The target is the molecular chaperone GroEL, or possibly one domain of it.

Target sequence: MADSIHTFFSAWGMTDEAERSAAIASAMSDTGSYADPRTQDPLIGPAPIAEYVAFFATAAPGAVAEVVHDDIQHGFTRATVAFRMANGMEQFGQYFVQTDEKGQIASMIGFAGTGTPE

The binder is a 69-residue miniprotein that starts as: MELTKEEFEERFIKLAAKVSKRRGLSEEEILEKFTKELKRQYDIYSGEPVPESTIKRVLKRLLKVVKKQ

Here is the predicted structure of the unmutated complex.
Amino acid sequence: MADSIHTFFSAWGMTDEAERSAAIASAMSDTGSYADPRTQDPLIGPAPIAEYVAFFATAAPGAVAEVVHDDIQHGFTRATVAFRMANGMEQFGQYFVQTDEKGQIASMIGFAGTGTPE
Amino acid sequence: MELTKEEFEERFIKLAAKVSKRRGLSEEEILEKFTKELKRQYDIYSGEPVPESTIKRVLKRLLKVVKKQ
């Protein structure tokens, strides 16, 4: 299990801006990309990504993200992430992640839910 | 305790103003970027589309905050 992916999602629950930014910068390549259903275009680099996560924290204070499962195949990680809101609601996403030679996230793209065929 | 709409908007404006100054955004850039961002954050906050009147009010306040700083 890649430590960078856990570090990245641990940042989603951080309340201190400097701590969050440092965690994201340590987890991501300088050219790393992040996308999910809300981003429209991929975000490139730790700074824009940290800003995006900061706006999430503004809208959902007290929320945390936890990697609850992962699989690795041919250099790609499929990470299942539980987003737990302060009100007790839980939502899942699945992220496909590639890391670089340093173990930092080179690309990641997230999908809502757990992929149930229904 | 859940955030009231006023509390959410205040937090949004504070963060958006900080980002605006850090990036040196022009007024046009601020309006474009934070219209998109407010729509995104309202979806997370309430799950409902943000009213146009709310967009206008929040962005007007944001520009005032940025000018003061």
């Amino acid at each position: 299990m890649a430590d960078s992916i856990h570090t990245f999602f641990s940042a989603w629950g951080m309340t201190d801006e400097a701590e969050r930014s440092a965690a994201i910068a340590s987890a991501m390549s300088d050219t790393g990309s992040y996308a999910d259903p809300r981003t429209q275009d991929p975000l490139i680099g730790p700074a824009p990504i940290a800003e995006y996560v900061a706006f999430f924290a503004t809208a959902a204070p007290g929320a945390v993200a936890e990697v609850v499962h992962d699989d690795i195949q041919h250099g790609f990680t499929r990470a299942t992430v539980a987003f737990r809101m302060a009100n007790g609601m839980e939502q899942f996403g699945q992220y496909f992640v590639q890391t670089d030679e340093k173990g930092q996230i080179a690309s990641m793209i997230g999908f809502a839910g757990t992929g149930t065929p229904e | 305790m859940e955030l009231t709409k006023e509390e959410f908007e205040e937090r949004f404006i504070k963060l958006a103003a900080k980002v605006s100054k850090r990036r040196g955004l022009s007024e046009e850039e601020i309006l474009e970027k934070f219209t998109k961002e407010l729509k995104r954050q309202y979806d997370i906050y309430s799950g409902e589309p943000v009213p146009e009147s709310t967009i206008k009010r929040v962005l007007k306040r944001l520009l005032k905050v940025v000018k003061k700083q």

The site is a largely helical patch of the target that includes Glu51, Tyr52, Ala54, Phe55, Phe56, Thr58 and Ala59, along with Glu17 and the loop residues Arg38 and Pro61. All structures and effects on binding here come from computation, not experiment. Every swap is in the binder, and each mutant is compared with the parent sequence, meaning the best design so far.

Does Lys18→His + Lys36→Ser reduce binding? Lys18, in binder helix 1, forms a salt bridge with target Glu17, while Lys36, in helix 2, has no lasting contact with the target.

Result: Yes, it reduces predicted binding. His18 only grazes target Glu17, and Ser36 stays out of the interface. The swaps come together, so the loss cannot be pinned on either one, or on the missing salt bridge.

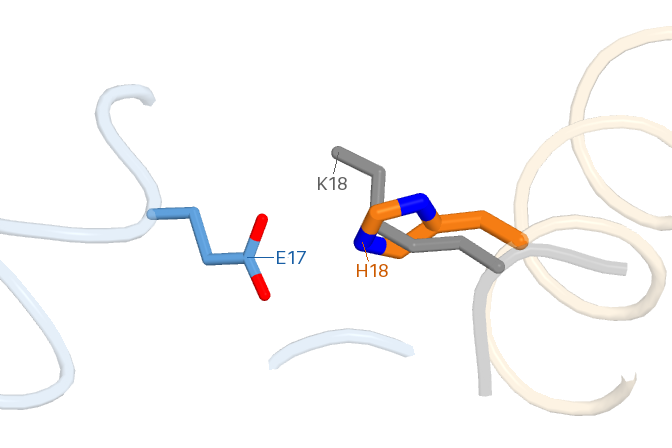
Lys18→His near target Glu17, with the old side chain in gray, the new one in orange and target residues in blue. Only one of the repeated predictions is pictured each time, with dashes for its possible hydrogen bonds; the text follows the consensus of the predictions, so the two can differ.

Is the Phe34→Met + Asp43→Tyr mutant a stronger binder than the parent sequence? In helix 2, Phe34 rests against target Phe55 and Asp43 pairs with target Arg38.

Result: No, it is predicted to be weaker. The mutant cannot be placed reliably on the target, so its contacts are unknown. Losing an aromatic contact, a charge pair or both could be responsible.

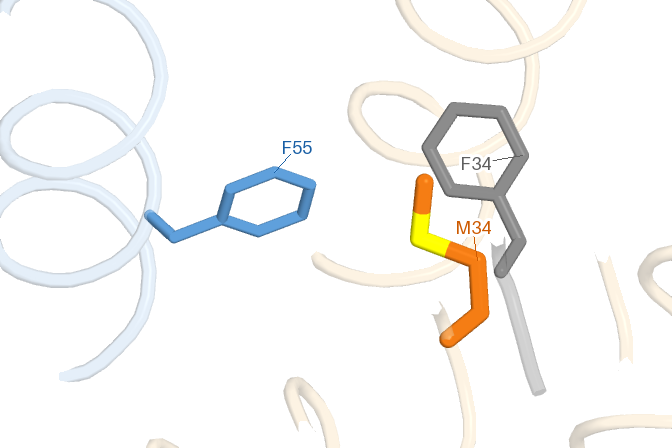
Phe34→Met beside target Phe55.

Does Leu15→Glu + Gln41→His + Asp43→Ser compromise binding? Leu15 in helix 1 covers target Ala54 and Phe55. In helix 2, Gln41 meets target Phe55 and Ala59, and Asp43 bridges to target Arg38.

Result: Yes, computed binding is compromised. No dependable bound arrangement emerges. A carboxylate is costly to bury against nonpolar side chains, which makes binder Glu15 a suspect, though the other swaps may contribute.

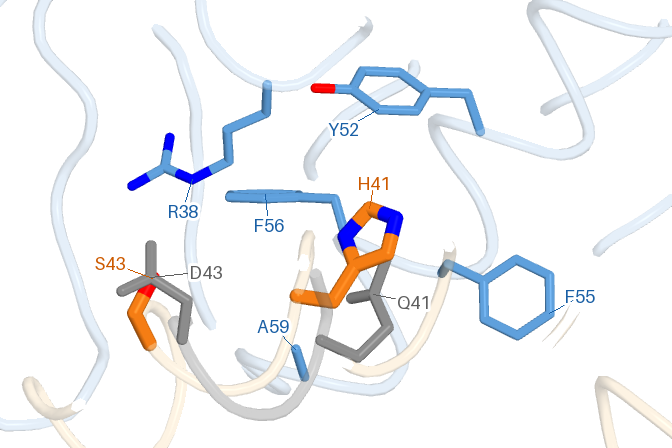
Gln41→His and Asp43→Ser with target Arg38, Tyr52, Phe55, Phe56 and Ala59.

True or false: the Glu2→Val + Leu3→Ile mutant binds less tightly than the parent sequence. In the binder's opening loop, Glu2 has no regular partner and Leu3 leans on target Pro61.

Result: False; it is predicted to bind more tightly, and it becomes the parent sequence. Ile3 keeps the contact with target Pro61, and Val2 brushes target Ala86. Two branched, nonpolar residues may suit this edge of the site, but the contacts change too little to explain the gain.

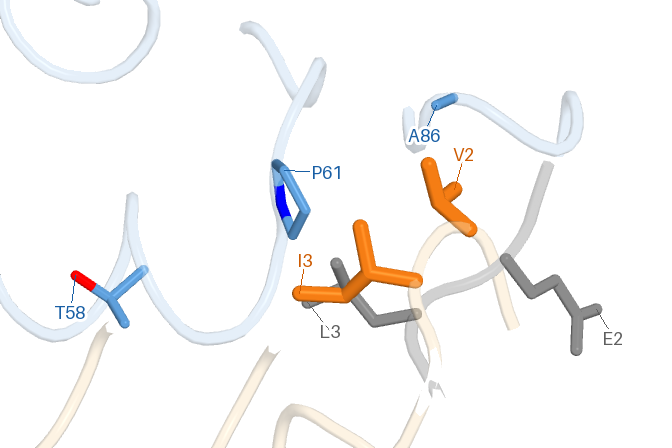
Glu2→Val and Leu3→Ile with target Thr58, Pro61 and Ala86.

True or false: Phe34→Tyr strengthens binding. The ring of Phe34, in helix 2, lies against target Phe55.

Result: False; modelled binding gets weaker. Tyr34 still meets target Phe55, and binder Arg22 even gains a salt bridge to target Glu51, so the contacts do not account for the loss. Perhaps the added hydroxyl sits poorly in nonpolar surroundings.

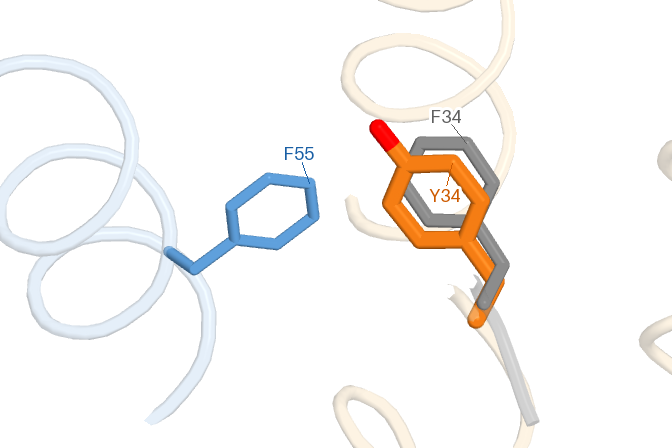
Phe34→Tyr beside target Phe55.

Is Lys18→Pro + Arg22→Thr an upgrade over the parent sequence? Lys18 and Arg22, a turn apart on helix 1, both form salt bridges with target Glu17.

Result: No, it is a large predicted downgrade. The binder's position becomes uncertain. Both positive charges facing target Glu17 are gone, and proline, which lacks a backbone amide hydrogen, may also disrupt the helix.

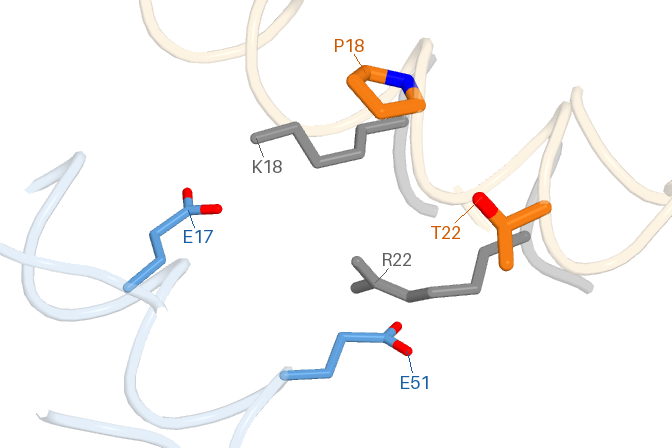
Lys18→Pro and Arg22→Thr with target Glu17 and Glu51.

Does Arg22→Tyr reduce binding? Arg22 reaches from helix 1 to pair with target Glu17.

Result: Yes, computed binding falls. Tyr22 finds no stable contact with the target. A long, positive side chain probably suits the acidic target residues Glu17 and Glu51 better than a neutral ring does.

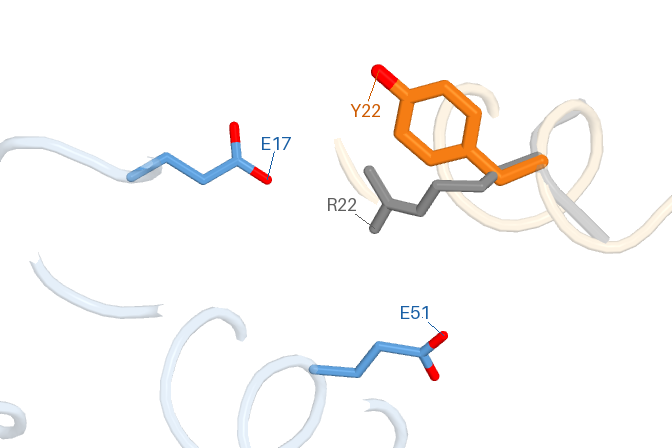
Arg22→Tyr with target Glu17 and Glu51.

Is the Arg40→Phe + Ile44→Tyr mutant a stronger binder than the parent sequence? In helix 2, Arg40 lies along target Arg38 and hydrogen-bonds to its backbone, while Ile44 nestles against target Arg38, Phe56 and Ala59.

Result: No, it is predicted to be far weaker. There is no trustworthy model of the complex. Two bulky rings may crowd this corner, and phenylalanine cannot supply a side-chain hydrogen bond.

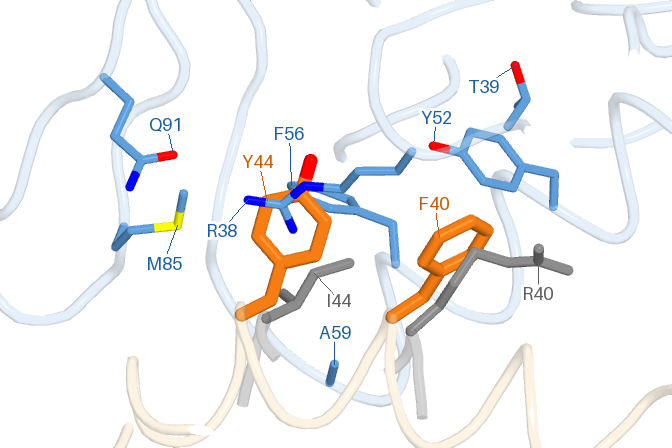
Arg40→Phe and Ile44→Tyr among target residues including Arg38, Tyr52, Phe56 and Ala59.

Does Lys18→Gln compromise binding? Lys18 is one of two helix 1 residues that bridge to target Glu17.

Result: No, predicted binding about matches that of the parent sequence, which is retained. Gln18 makes only glancing contact with target Glu17, so this salt bridge appears dispensable, perhaps because binder Arg22 serves the same glutamate. The earlier loss with Lys18→His + Lys36→Ser therefore probably has another cause.

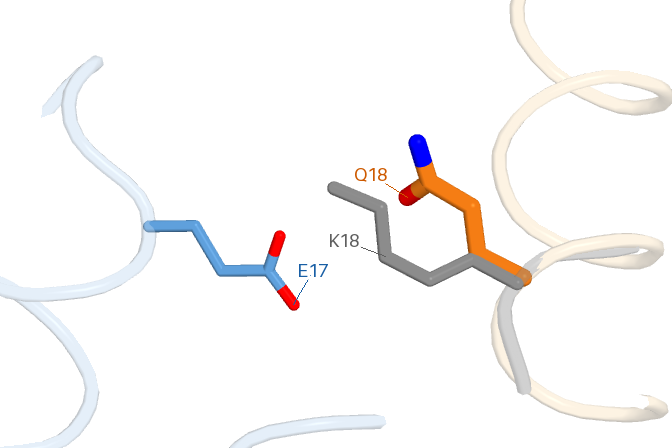
Lys18→Gln near target Glu17.

True or false: the Arg40→Gln mutant binds less tightly than the parent sequence. Arg40, in helix 2, presses against target Arg38 and donates a hydrogen bond to its backbone.

Result: True, it is expected to bind less tightly. The new glutamine keeps the hydrogen bond but loses the packing, while binder Arg22 gains a salt bridge to target Glu51. Close contact with target Arg38 may matter more here than the hydrogen bond.

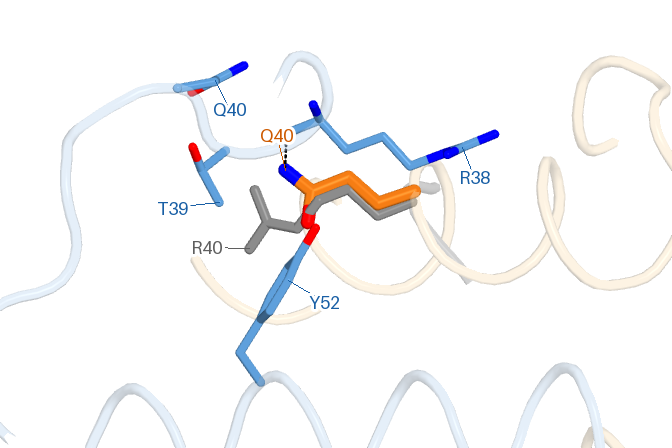
Binder Arg40→Gln with target Arg38, Thr39, Gln40 and Tyr52.

True or false: Arg11→Tyr + Lys33→Arg + Glu37→Gln strengthens binding. Arg11 in helix 1 skims target Thr58 and Pro61. In helix 2, Lys33 just reaches target Glu51 and Glu37 lies against target Phe55.

Result: False; predicted binding gets much weaker. The mutant has no well-defined placement on the target. The old contacts do not explain so large a drop, and this mutant cannot show which swap is responsible.

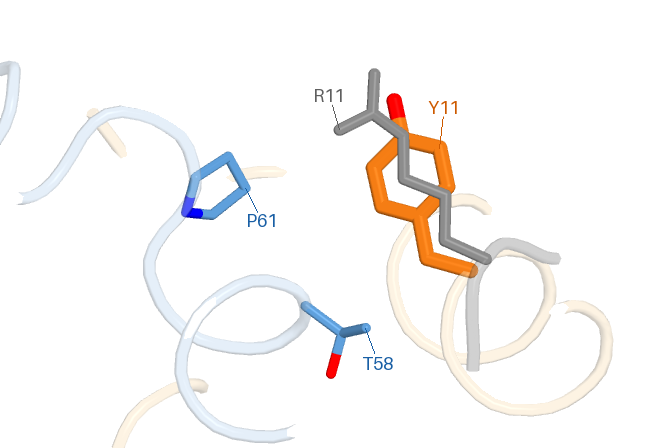
Arg11→Tyr with target Thr58 and Pro61.

Is Phe12→Leu an upgrade over the parent sequence? Phe12, in helix 1, sits against target Phe55.

Result: No, it is a severe downgrade in computed binding. The bound arrangement is no longer reliable. Leucine is nonpolar too, so this single swap suggests that position 12 needs the size or flat face of an aromatic ring, whether to meet the target or to brace the binder's own helices.

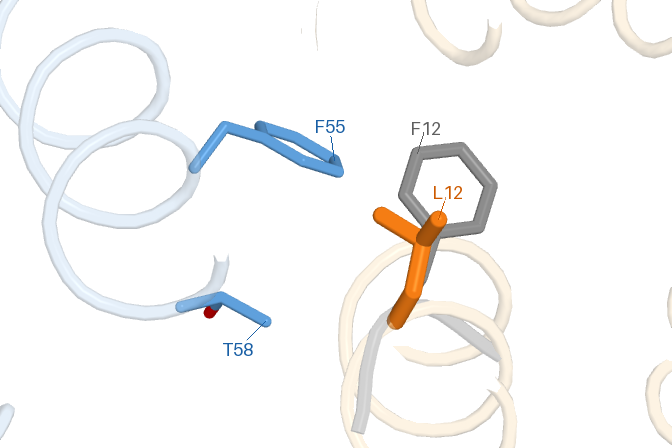
Phe12→Leu with target Phe55 and Thr58.

Does Glu37→Trp reduce binding? Glu37, in helix 2, flanks the ring of target Phe55.

Result: Yes, it sharply reduces predicted binding. Trp37 contacts target Glu51, Tyr52 and Phe55, and binder Tyr45 now meets target Ala59. Touching more of the target is evidently no guarantee of a better fit, and the large indole may strain the packing around it.

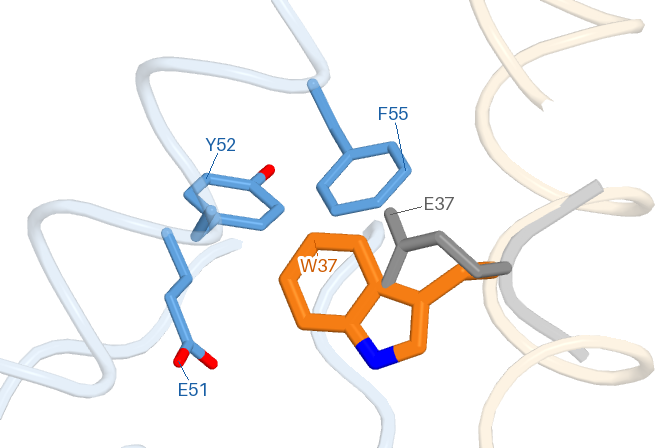
Glu37→Trp with target Glu51, Tyr52 and Phe55.

Is the Phe8→Arg + Phe12→Ser + Phe34→Met mutant a stronger binder than the parent sequence? Phe8 in helix 1 covers target Thr58 and Ala59, while binder Phe12 and Phe34 approach target Phe55 from separate helices.

Result: No, it is modelled as far weaker. Its contacts cannot be assigned with confidence. Removing three aromatic rings, two of them for polar or charged groups, probably dismantles the nonpolar center of the interface.

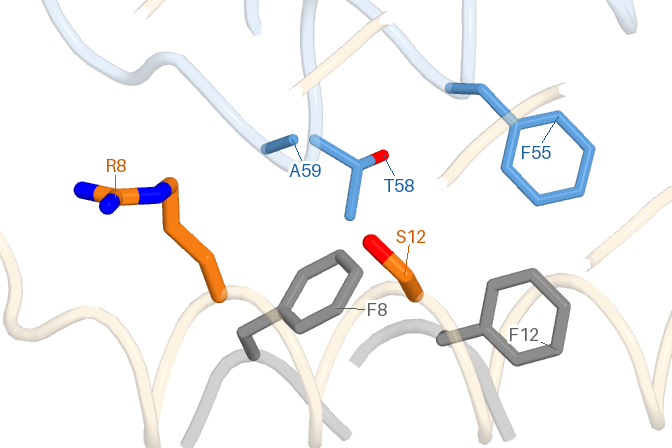
Phe8→Arg and Phe12→Ser with target Phe55, Thr58 and Ala59.

Does Phe12→Trp + Leu15→Asp compromise binding? Phe12 and Leu15, both in helix 1, touch target Phe55, and Leu15 also meets target Ala54.

Result: Yes, predicted binding is badly compromised. The mutant has no convincing position on the target. Aspartate puts a charge on a nonpolar face and is a poor helix former, so it is a plausible cause, although this pair does not separate the two swaps.

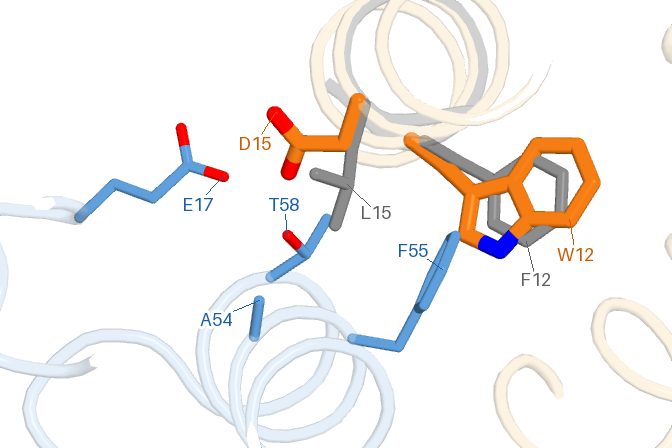
Phe12→Trp and Leu15→Asp, overlaid on the parent's bound position, with target Glu17, Ala54, Phe55 and Thr58.

True or false: the Phe8→Tyr + Ala16→Arg mutant binds less tightly than the parent sequence. In helix 1, Phe8 rests on target Thr58 and Ala59, and binder Ala16 tucks against target Phe55.

Result: True, it is predicted to bind far less tightly. The complex is too uncertain to read contacts from. A long, charged arginine may not fit where a methyl group meets the target's ring, and the hydroxyl on binder Tyr8 could add to the cost.

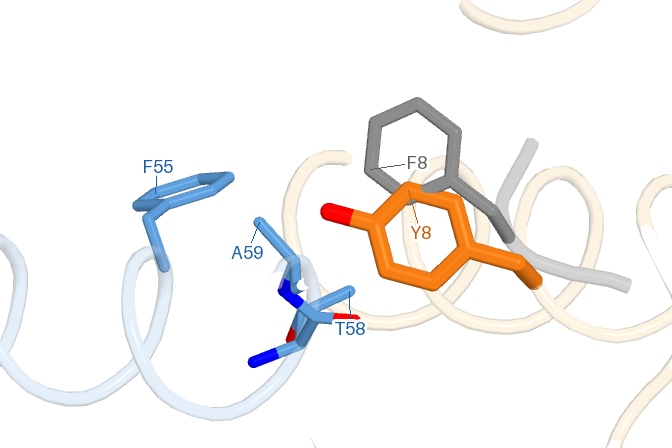
Phe8→Tyr, overlaid on the parent's bound position, with target Phe55, Thr58 and Ala59.

True or false: Glu37→Gln on its own strengthens binding. Glu37, in helix 2, lies beside target Phe55.

Result: True, computed binding improves, and the swap is carried forward. Gln37 keeps the contact with target Phe55. Elsewhere, binder Arg40 gains a backbone hydrogen bond to target Arg38, binder Tyr45 meets target Ala59, and binder Ile44 loses target Phe56. A neutral amide is probably easier to bury beside a ring than a carboxylate of similar size. The earlier triple mutant containing this swap likely suffers from Arg11→Tyr, Lys33→Arg or the combination.

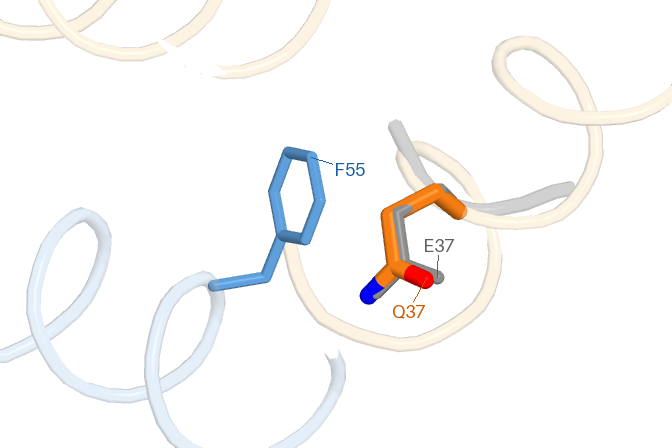
Glu37→Gln beside target Phe55.

Is Phe12→Trp on its own an upgrade over the parent sequence? Phe12 extends from helix 1 to target Phe55.

Result: Yes, it is a predicted upgrade and joins the parent sequence. Trp12 spans target Phe55 and Thr58. Binder Gln41 gains contact with target Tyr52 and binder Ile44 regains target Phe56, though binder Arg40 loses a hydrogen bond to the backbone of target Arg38. The larger ring seems to fill the space better, consistent with the loss on changing to leucine. This also points to Leu15→Asp as the trouble in the earlier pair, although the parent sequence has since changed.

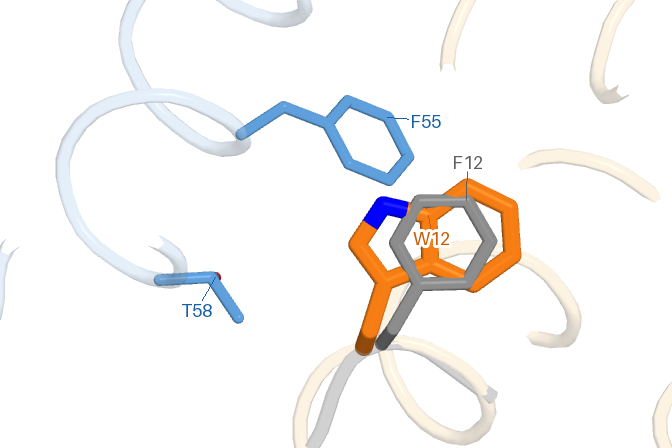
Phe12→Trp with target Phe55 and Thr58.

Does Arg40→Val + Gln41→Ser + Tyr45→Trp, all in helix 2, reduce binding? Arg40 has a backbone hydrogen bond to target Arg38 and leans on target Tyr52. Gln41 contacts target Tyr52, Phe55 and Phe56, hydrogen-bonding to the backbone of Phe56. Tyr45 rests on target Ala59.

Result: No, it increases predicted binding, and all three swaps are kept. Val40 sits against target Arg38, while Ser41 only grazes target Phe55 and Ala59, and Trp45 only grazes target Ala59. Binder Arg11 now lies against target Thr58 and Pro61 and hydrogen-bonds to the Thr58 backbone, while binder Phe8 loses target Thr58. Smaller side chains at 40 and 41 may let the binder settle differently, but no single swap can take the credit.

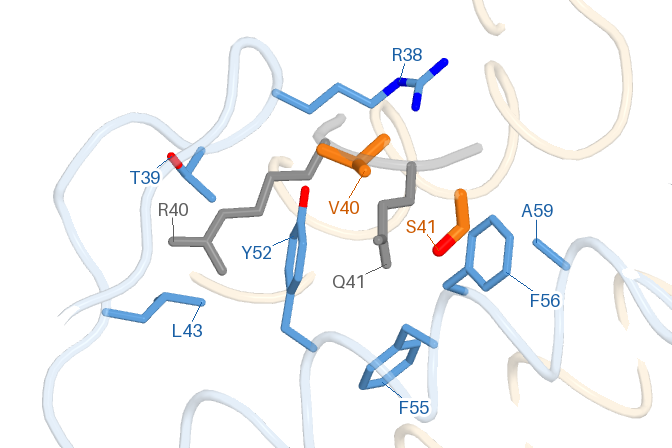
Arg40→Val and Gln41→Ser among target residues including Arg38, Tyr52, Phe55, Phe56 and Ala59.

This last mutant is the best design overall, with a confidently modelled interface and far better predicted binding than the start. It carries Glu2→Val + Leu3→Ile + Phe12→Trp + Glu37→Gln + Arg40→Val + Gln41→Ser + Tyr45→Trp.

Final sequence: MVITKEEFEERWIKLAAKVSKRRGLSEEEILEKFTKQLKVSYDIWSGEPVPESTIKRVLKRLLKVVKKQ

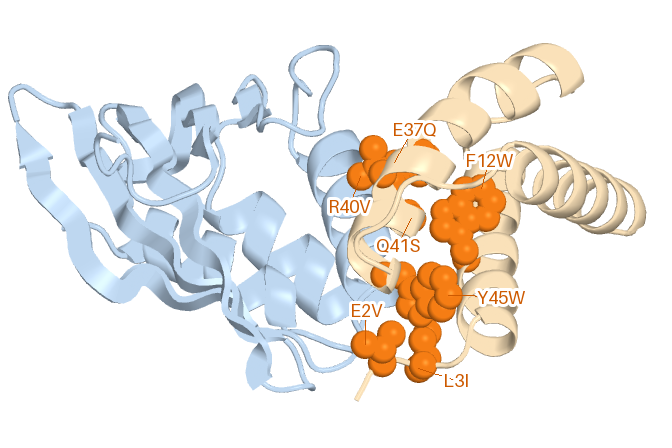
The final complex, with the target in pale blue, the binder in pale orange and side chains that differ from the start as orange spheres.

Above all, the predictions favor a snug, uncharged pocket around target Phe55, built from binder Trp12, Leu15, Ala16, Val19, Phe34 and Gln37. Single swaps give the clearest guidance: a large aromatic ring at 12, phenylalanine over tyrosine at 34, and glutamine over glutamate or tryptophan at 37. Nonpolar contact continues outward, with binder Ile3 on target Pro61, binder Phe8 on target Ala59, and binder Ile44 on target Arg38, Phe56 and Ala59.

Around the rim, the favored design matches charges. Binder Lys18 and Arg22 pair with target Glu17, binder Arg23 and Lys33 with target Glu51, and binder Asp43 with target Arg38. Position 18 tolerates glutamine, whereas 22 does better with arginine than tyrosine. Binder Arg11 adds hydrogen bonds to the backbone of target Ala57 and Thr58. Compact residues at binder positions 40 and 41 are supported only as a set with Trp45.

The predictions argue against shrinking the ring at 12, adding a hydroxyl at 34 or adding bulk at 37. Less certainly, because the evidence comes from combined swaps, they also disfavor charges at 15 and 16, proline within helix 1, and bulky rings at both 40 and 44.